The target is a putative bacterial transposase, or possibly one domain of it, and the binder is a 126-residue nanobody. Every structure and outcome here is computed rather than measured, so read each effect on binding as a prediction.

Target sequence: MAKRTRHATYNTNYHLVWCPKFRRPVLAGDVGKRLAELLPEYVRALDGEVIDLVVQPDHVHLFASFPPDLAISQIVYRLKGASARQLRKEFPHLKSRLPSLWTRSYYVGTAGNVSAATIQRYIDAQKGR

Starting nanobody: EVQLLESGGGLVQAGDSLRLSCAASGRTFSIRRMGWFRQAPGKEREFVAAIFVNFDNAYYADSVKGRFTISRDNAKNTVYLQMNSLKPEDTAIYYCAALTRIFYTLALDEADWDYWGQGTQVTVSS

The two are predicted to dock like this:
């Protein structure tokens, strides 16, 4: 629980960015639309809240809040894992054309240390991976 | 409620540049995207450019890529549209728009957007 009886303990807000394997633009069209439906459900299942979400063909931007006691690496692991399993089940070409849906890495930023330039460098570095 | 006010329109020659401004007021904390549409005489309003407030990214219609740049001044709640290499085909009323809902994909249709400015005329003569 994020709150105490006399004090509010604020959830932590995260800027999360991750890419499909090789940074292939596989999130266009129906795949992206489906991912945009799934991610809010998975975030809520982790007691989080989506503040903003954009799915672009070759990367995902997620701005969301989570309880402070939940490790961000576990959050990302669960979001990427659940979405990969479900999307590859619903869209078989994601299974046959890619060894995995997502790259291993992700970008994370919290308030005061988020930079558009740093996010873009992260995205650029995912090409071919 | 959000109010949007465009400025910077005018008459220019083909090849010239022009910068449009859109100042937002009211409940500006709720804005997630700001963008520009345009409407030529006898045509539907069409998407031009947008910028994500929370992610500081931008996206553009194919017809303006490489020529137009959208940018934001967060301190002034203002977005700009820098229009370079203008063509007679760019002649239109340019409208600022704001999106205050979470919208999971690119918002390219007029109906996707929540608030609108009054428009500013841009005329490009040959």
């Amino acid at each position: 629980m994020a709150k105490r009886t006399r004090h509010a303990t604020y959830n932590t807000n995260y800027h999360l960015v991750w890419c499909p394997k090789f940074r292939r633009p596989v999130l266009a069209g129906d795949v992206g639309k489906r991912l945009a439906e799934l991610l809010p459900e998975y975030v809520r299942a982790l007691d989080g809240e989506v503040i903003d979400l954009v799915v672009q063909p070759d990367h995902v931007h997620l701005f969301a809040s989570f309880p402070p006691d939940l490790a961000i690496s576990q959050i990302v692991y669960r979001l990427k894992g659940a979405s990969a399993r479900q999307l590859r089940k619903e869209f078989p070409h994601l299974k046959s054309r890619l060894p995995s849906l997502w790259t291993r890495s992700y970008y994370v930023g919290t308030a005061g240390n988020v930079s558009a330039a740093t996010i873009q460098r992260y995205i650029d570095a995912q090409k071919g991976r | 409620e959000v109010q949007l006010l465009e400025s910077g329109g005018g008459l220019v020659q083909a090849g010239d540049s022009l910068r449009l401004s859109c100042a937002a007021s009211g409940r500006t904390f709720s804005i997630r995207r700001m963008g520009w549409f345009r409407q030529a005489p006898g045509k539907e309003r069409e998407f031009v450019a947008a910028i994500f407030v929370n992610f500081d990214n931008a996206y553009y219609a194919d017809s303006v890529k490489g020529r137009f740049t959208i940018s934001r001044d967060n301190a002034k709640n203002t977005v700009y549209l820098q229009m370079n290499s203008l063509k007679p085909e760019d002649t239109a009323i340019y409208y600022c728009a704001a999106l205050t809902r979470i919208f999971y994909t690119l918002a390219l249709d007029e109906a996707d957007w929540d608030y609108w400015g009054q428009g500013t005329q841009v005329t490009v003569s040959s």

Numbering runs sequentially along each chain, with no antibody scheme. The site centres on the target's strand residues V50 to Q56, with H61 and F63 alongside and helices nearby.

The nanobody reaches it with all three binding loops. In CDR1, R32 hydrogen-bonds to the backbone of target I51. In CDR2, F52, N54 and F55 share a patch made of target D52, V54, H61 and F63. In CDR3, I102 and Y104 lie against the strand and a helix. Each candidate carries one or more swaps in the binder and is compared with the incumbent, the best design so far.

How would you categorise Y104H in CDR3: affinity-enhancing, affinity-reducing or neutral?

Result: Affinity-reducing, by prediction. Binder Y104 rests against target A36, P40 and L53, and its backbone hydrogen-bonds to that of target V55. Histidine is smaller and more polar, so it may suit this nonpolar patch less well. The candidate cannot be placed confidently on the target, and the starting design stays.

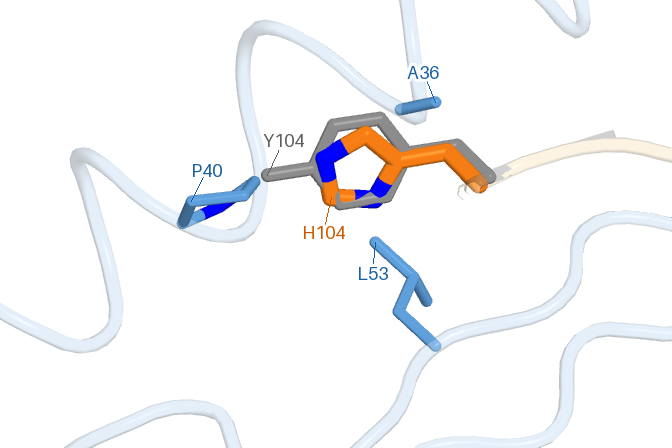
Y104H beside target A36, P40 and L53, with the old side chain gray, the new one orange and target residues blue. In every panel, a dashed line is a polar contact in that particular model; the text counts only contacts that most of the models share.

What is the verdict on R33A in CDR1?

Result: Predicted to be detrimental. Binder R33 only grazes target V54, and the alanine version has no dependable pose. So light a contact does not explain the loss, though arginine's charge may matter near the target's acidic D52.

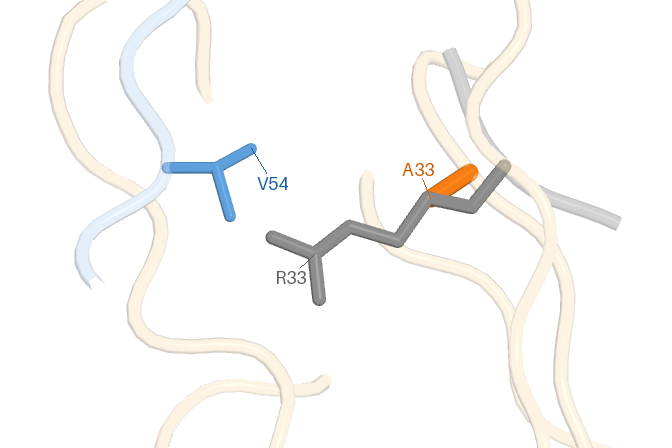
R33A with target V54.

Where does F55Y+I102F+F103N, spanning CDR2 and CDR3, stand relative to the incumbent?

Result: Behind it in predicted binding. Binder F55 sits against target D52, V54, H61 and F63, I102 against V50 and I51, and F103 brushes L53 and V54. The swaps add a hydroxyl, enlarge an aliphatic side chain and replace a ring with an amide. No clear pose emerges, and no single swap can be blamed.

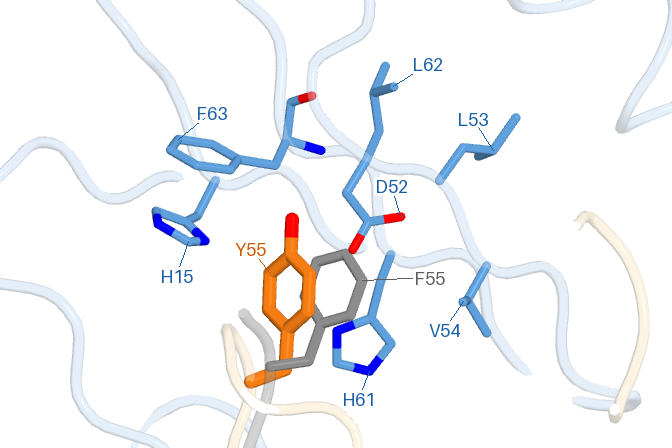
F55Y, laid onto the earlier design's pose, among target H15, D52, L53, V54, H61, L62 and F63.

What does R32G in CDR1 do to the strength of the complex?

Result: It is expected to weaken it. Glycine has no side chain to repeat binder R32's hydrogen bond to the backbone of target I51, and it makes a loop more flexible. Either change could account for the uncertain placement of this candidate.

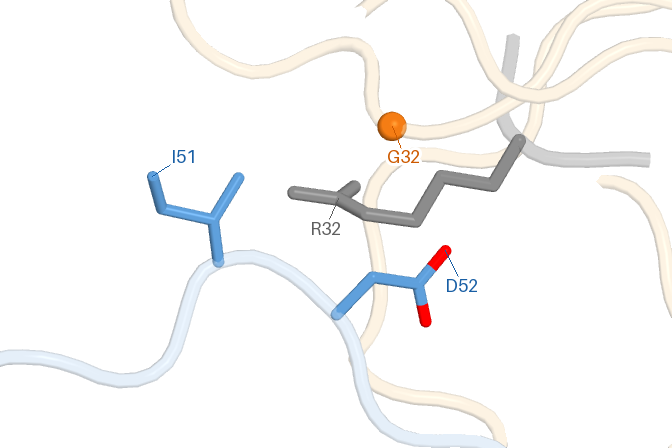
R32G with target I51 and D52.

Does F103D in CDR3 hurt or help binding?

Result: It is predicted to hurt. Binder F103 makes only glancing contact with target L53 and V54, yet the aspartate version finds no settled position. A charge may be unwelcome beside these nonpolar residues, or the ring may support its own loop; the contacts cannot say.

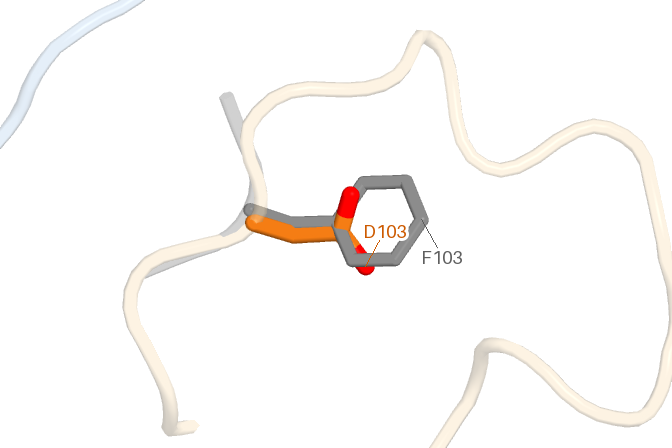
F103D, laid onto the earlier design's pose, with no target residue close enough to draw.

If the incumbent acquires I102F alone, which way does binding move?

Result: Downward, in the prediction. Binder I102 nestles against target V50 and I51. Phenylalanine is also hydrophobic, but its long, rigid ring may be too much for this spot. Its modelled pose is too uncertain to confirm that.

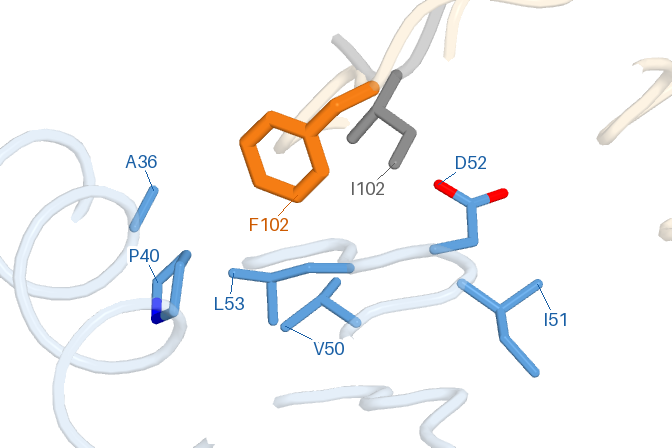
I102F with target A36, P40, V50, I51, D52 and L53.

Which category fits R33I+D56S+Y104W, one swap in each loop?

Result: Strongly affinity-reducing, as computed. Binder R33 and D56 only skim target V54 and A116 respectively, while Y104 lies on the patch around target A36. The candidate sheds two charges and gains a larger ring, and no trustworthy pose results. Their separate effects cannot be untangled.

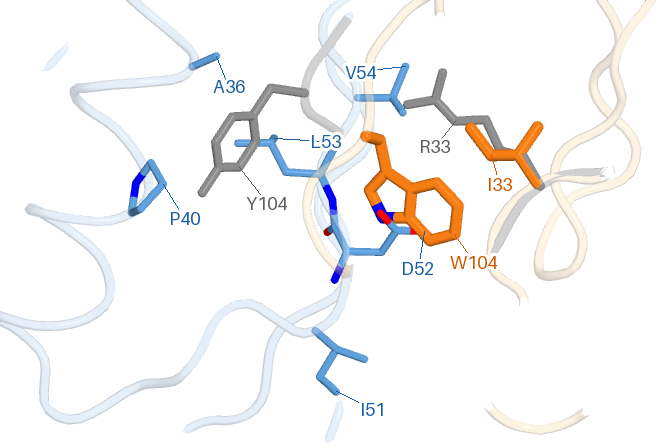
Y104W and R33I, laid onto the earlier design's pose, with target A36, P40, I51, D52, L53 and V54.

What is the verdict on F52W+F55T+Y104L, in CDR2 and CDR3?

Result: Highly detrimental, the prediction says. Three aromatic contacts change at once: binder F52 on target V54, F55 on the patch around target H61 and F63, and Y104 by target A36. One ring grows and two disappear, which plausibly spoils the fit, but without a credible pose the cause stays open.

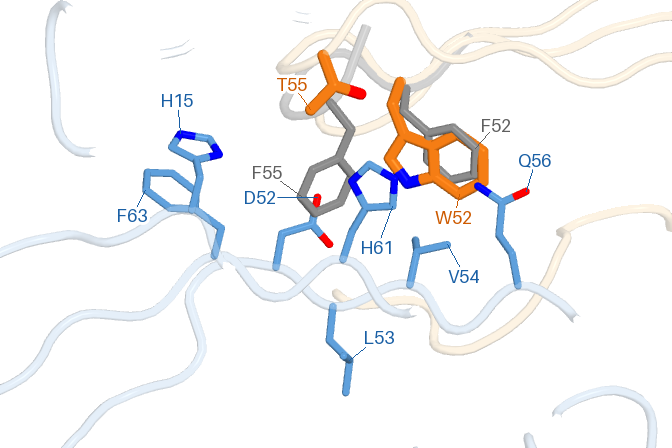
F55T and F52W, laid onto the earlier design's pose, with target H15, D52, L53, V54, Q56, H61 and F63.

Where does R32Y+F52G+N54D, in CDR1 and CDR2, stand against the incumbent?

Result: Far behind in modelled binding, with no convincing pose. The candidate gives up the arginine that bonds to target I51 and the ring that covers target V54. Binder N54, which hydrogen-bonds to target D52, becomes an acid that could repel it. Any of these might contribute.

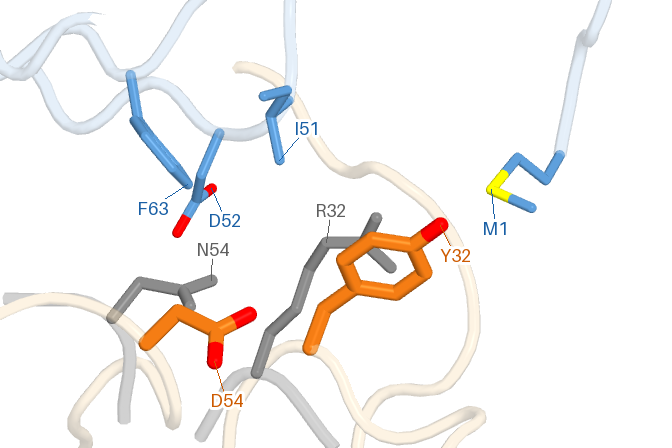
N54D and R32Y with target M1, I51, D52 and F63.

What does Y104F in CDR3 do to the strength of the complex?

Result: It weakens the predicted complex and leaves the pose in doubt. Only a hydroxyl is removed. Phenylalanine could in principle cover target A36, P40 and L53 and keep the backbone bond to target V55, so the contacts do not explain this outcome.

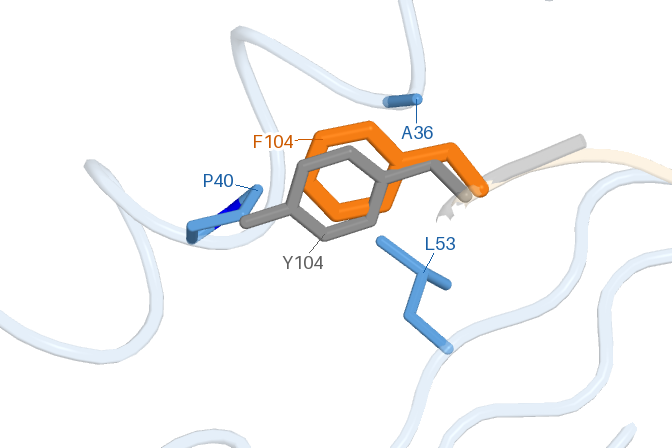
Y104F with target A36, P40 and L53.

Does D56P in CDR2 hurt or help binding?

Result: It is predicted to help greatly, and this candidate becomes the incumbent. Binder D56 hardly reaches target A116, whereas P56 settles against target V114, S115, A116 and I119, where a loop meets a helix. A compact nonpolar ring probably suits this mostly hydrophobic surface better than a charge does. Proline also restricts the backbone and may hold CDR2 in a useful shape.

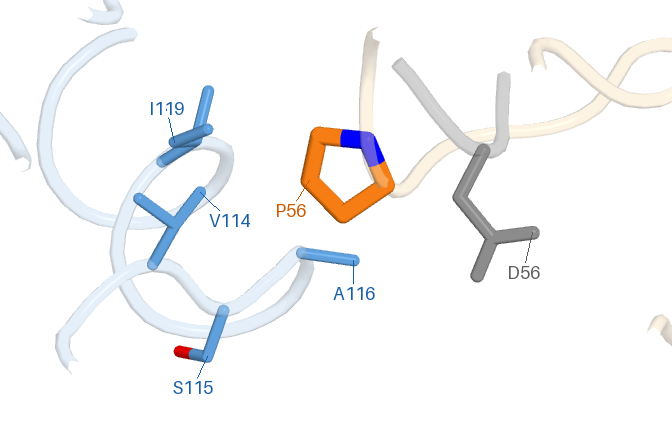
D56P with target V114, S115, A116 and I119.

If the incumbent, now carrying P56, acquires R33E in CDR1, which way does binding move?

Result: Sharply downward, by prediction, and the pose becomes unreliable. Binder R33 still does little more than brush target V54. Together with R33A, this suggests that its positive charge is useful, and that glutamate may be repelled by target D52.

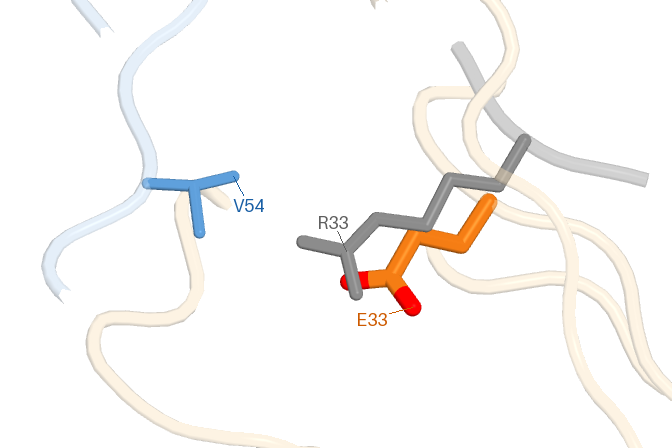
R33E with target V54.

How would you categorise N57F in CDR2?

Result: Affinity-enhancing, as modelled, so it is carried forward alongside P56. Binder N57 scarcely meets target H61, while F57 lies against it. Neighbouring binder F55 also picks up target L53. The broad ring likely offers the histidine more surface than a small amide can.

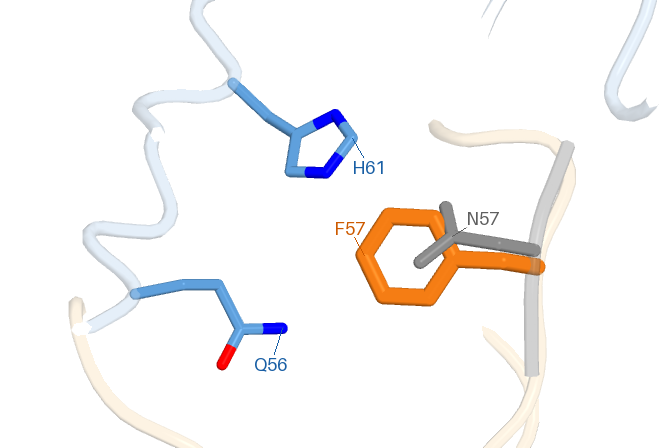
N57F with target Q56 and H61.

What is the verdict on F55I in CDR2?

Result: Very detrimental in the prediction, so the incumbent stays. Binder I55 keeps target D52, L53, H61 and F63 but lets go of V54 and L62. Binder N54 loses its hydrogen bonds with target H15 and D52, and binder R32 stops leaning on target D52. Binder F52, P56 and F57 gain contact with target D52, S115 and Q56 respectively. The smaller side chain seems to rearrange its surroundings, though which change matters is unclear.

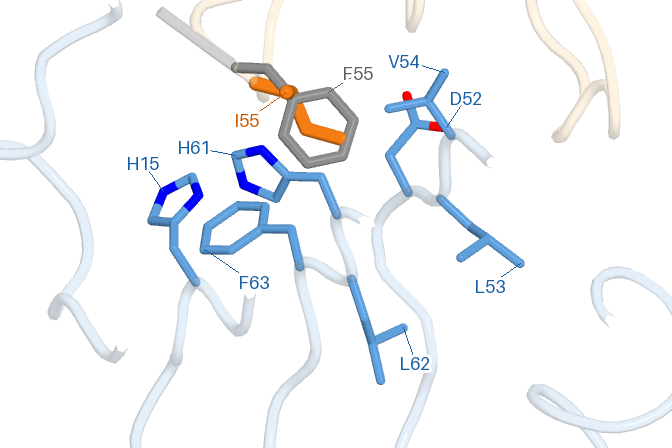
F55I among target H15, D52, L53, V54, H61, L62 and F63.

Where does F55I+I102V+Y104G, in CDR2 and CDR3, stand relative to the incumbent?

Result: Ahead in predicted binding, and all three swaps are carried forward. Binder I55 touches the same target residues as it does when swapped alone. Binder V102 sits against target V50 and D52, where I102 had come to make only faint contact with the strand. Binder G104 gives up the tyrosine's packing on target G32, K33, A36 and V55 but keeps the backbone hydrogen bond with V55.

Binder N54 again loses its hydrogen bonds, so their loss alone cannot explain the previous result, and it now leans on target I51 instead of D52. Perhaps smaller CDR3 side chains let the nanobody settle in a way that suits I55. Neither CDR3 swap is tested alone, so the credit belongs to the combination.

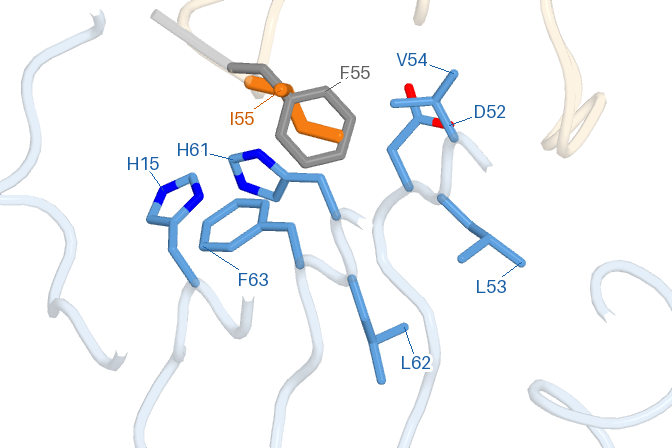
F55I in this candidate, with target H15, D52, L53, V54, H61, L62 and F63.

What does L106W in CDR3 do to the strength of the complex?

Result: It is expected to weaken it greatly. Binder L106 rests on target Q56, while W106 also reaches target V54 and H61, and the pose shifts. Binder R33 gains a salt bridge with target D52, and binder F52 and F57 reach target F63 and A116 respectively. However, binder R32 and I55 lose their packing on target D52, and binder N54 leaves target F63. The bulky ring appears to push the nanobody out of a better fit.

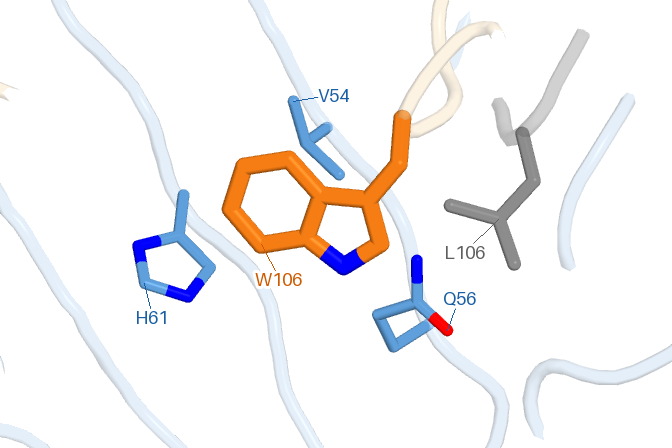
L106W with target V54, Q56 and H61.

Does P56G in CDR2 hurt or help binding?

Result: It is predicted to hurt badly. In the incumbent, binder P56 is tucked against target H61, V114, S115, A116 and I119. Glycine removes both the ring's surface and its backbone restraint, and no firm pose remains. Either loss could be responsible.

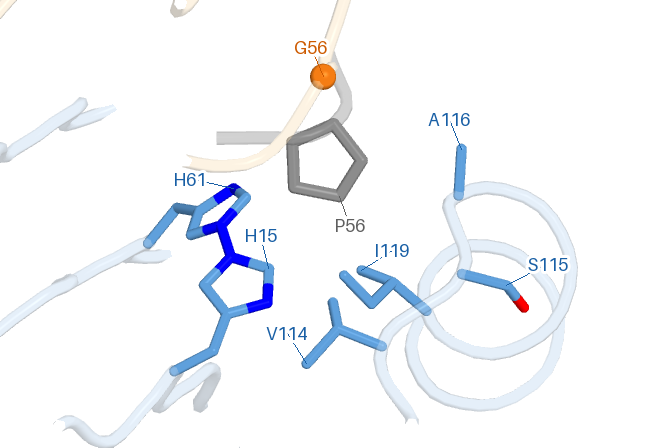
P56G with target H15, H61, V114, S115, A116 and I119.

If the incumbent acquires P56E, which way does binding move?

Result: Steeply downward, as computed, with no well-defined placement. Glutamate brings a flexible, charged side chain to the surface around target V114 and I119. Aspartate, glycine and glutamate all trail proline at this binder position, which suggests that the site rewards its nonpolar ring, its rigidity or both.

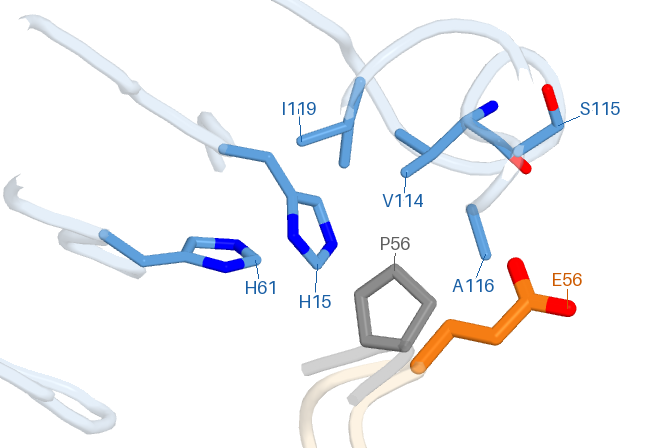
P56E with target H15, H61, V114, S115, A116 and I119.

The best design overall carries F55I+D56P+N57F+I102V+Y104G. Its predicted binding is far better than that of the starting nanobody, and its modelled interface is confident.

Final nanobody: EVQLLESGGGLVQAGDSLRLSCAASGRTFSIRRMGWFRQAPGKEREFVAAIFVNIPFAYYADSVKGRFTISRDNAKNTVYLQMNSLKPEDTAIYYCAALTRVFGTLALDEADWDYWGQGTQVTVSS

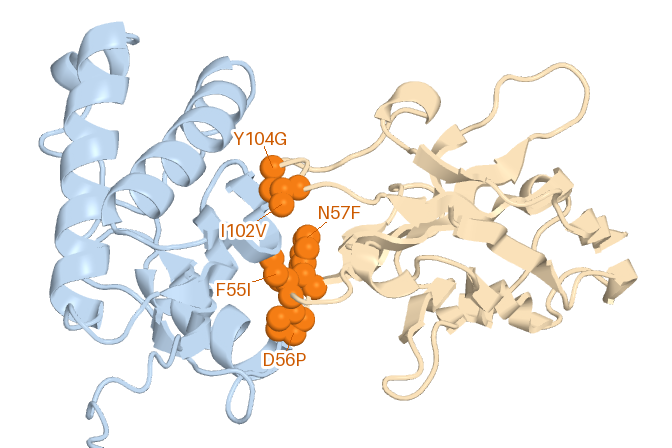
The whole final complex, with the target pale blue, the binder pale orange and side chains that differ from the start as orange spheres.

The predictions favor a binder whose CDR2 links the target's strands to the surface from V114 to I119. Proline at binder position 56 has the clearest support. Phenylalanine is favored over asparagine at binder 57, and ends up on target Q56. Binder F52, N54 and a hydrophobic residue at 55 cover the patch around target D52, V54, H61 and F63, though isoleucine at 55 is favored only in company with V102 and G104.

In CDR3, the predictions favor that small pair, with V102 on target V50 and D52 and the backbone of G104 bonded to target V55, plus L106 on target Q56. In CDR1, they favor keeping both arginines: R32 for its bond to the backbone of target I51, and R33 perhaps for its charge.

They disfavor acids at binder positions 33, 56 and 103, glycine at 32 or 56, histidine or phenylalanine in place of Y104, and larger rings at 102 or 106. Extra contacts are not enough by themselves, and a swap is best judged together with the others that accompany it.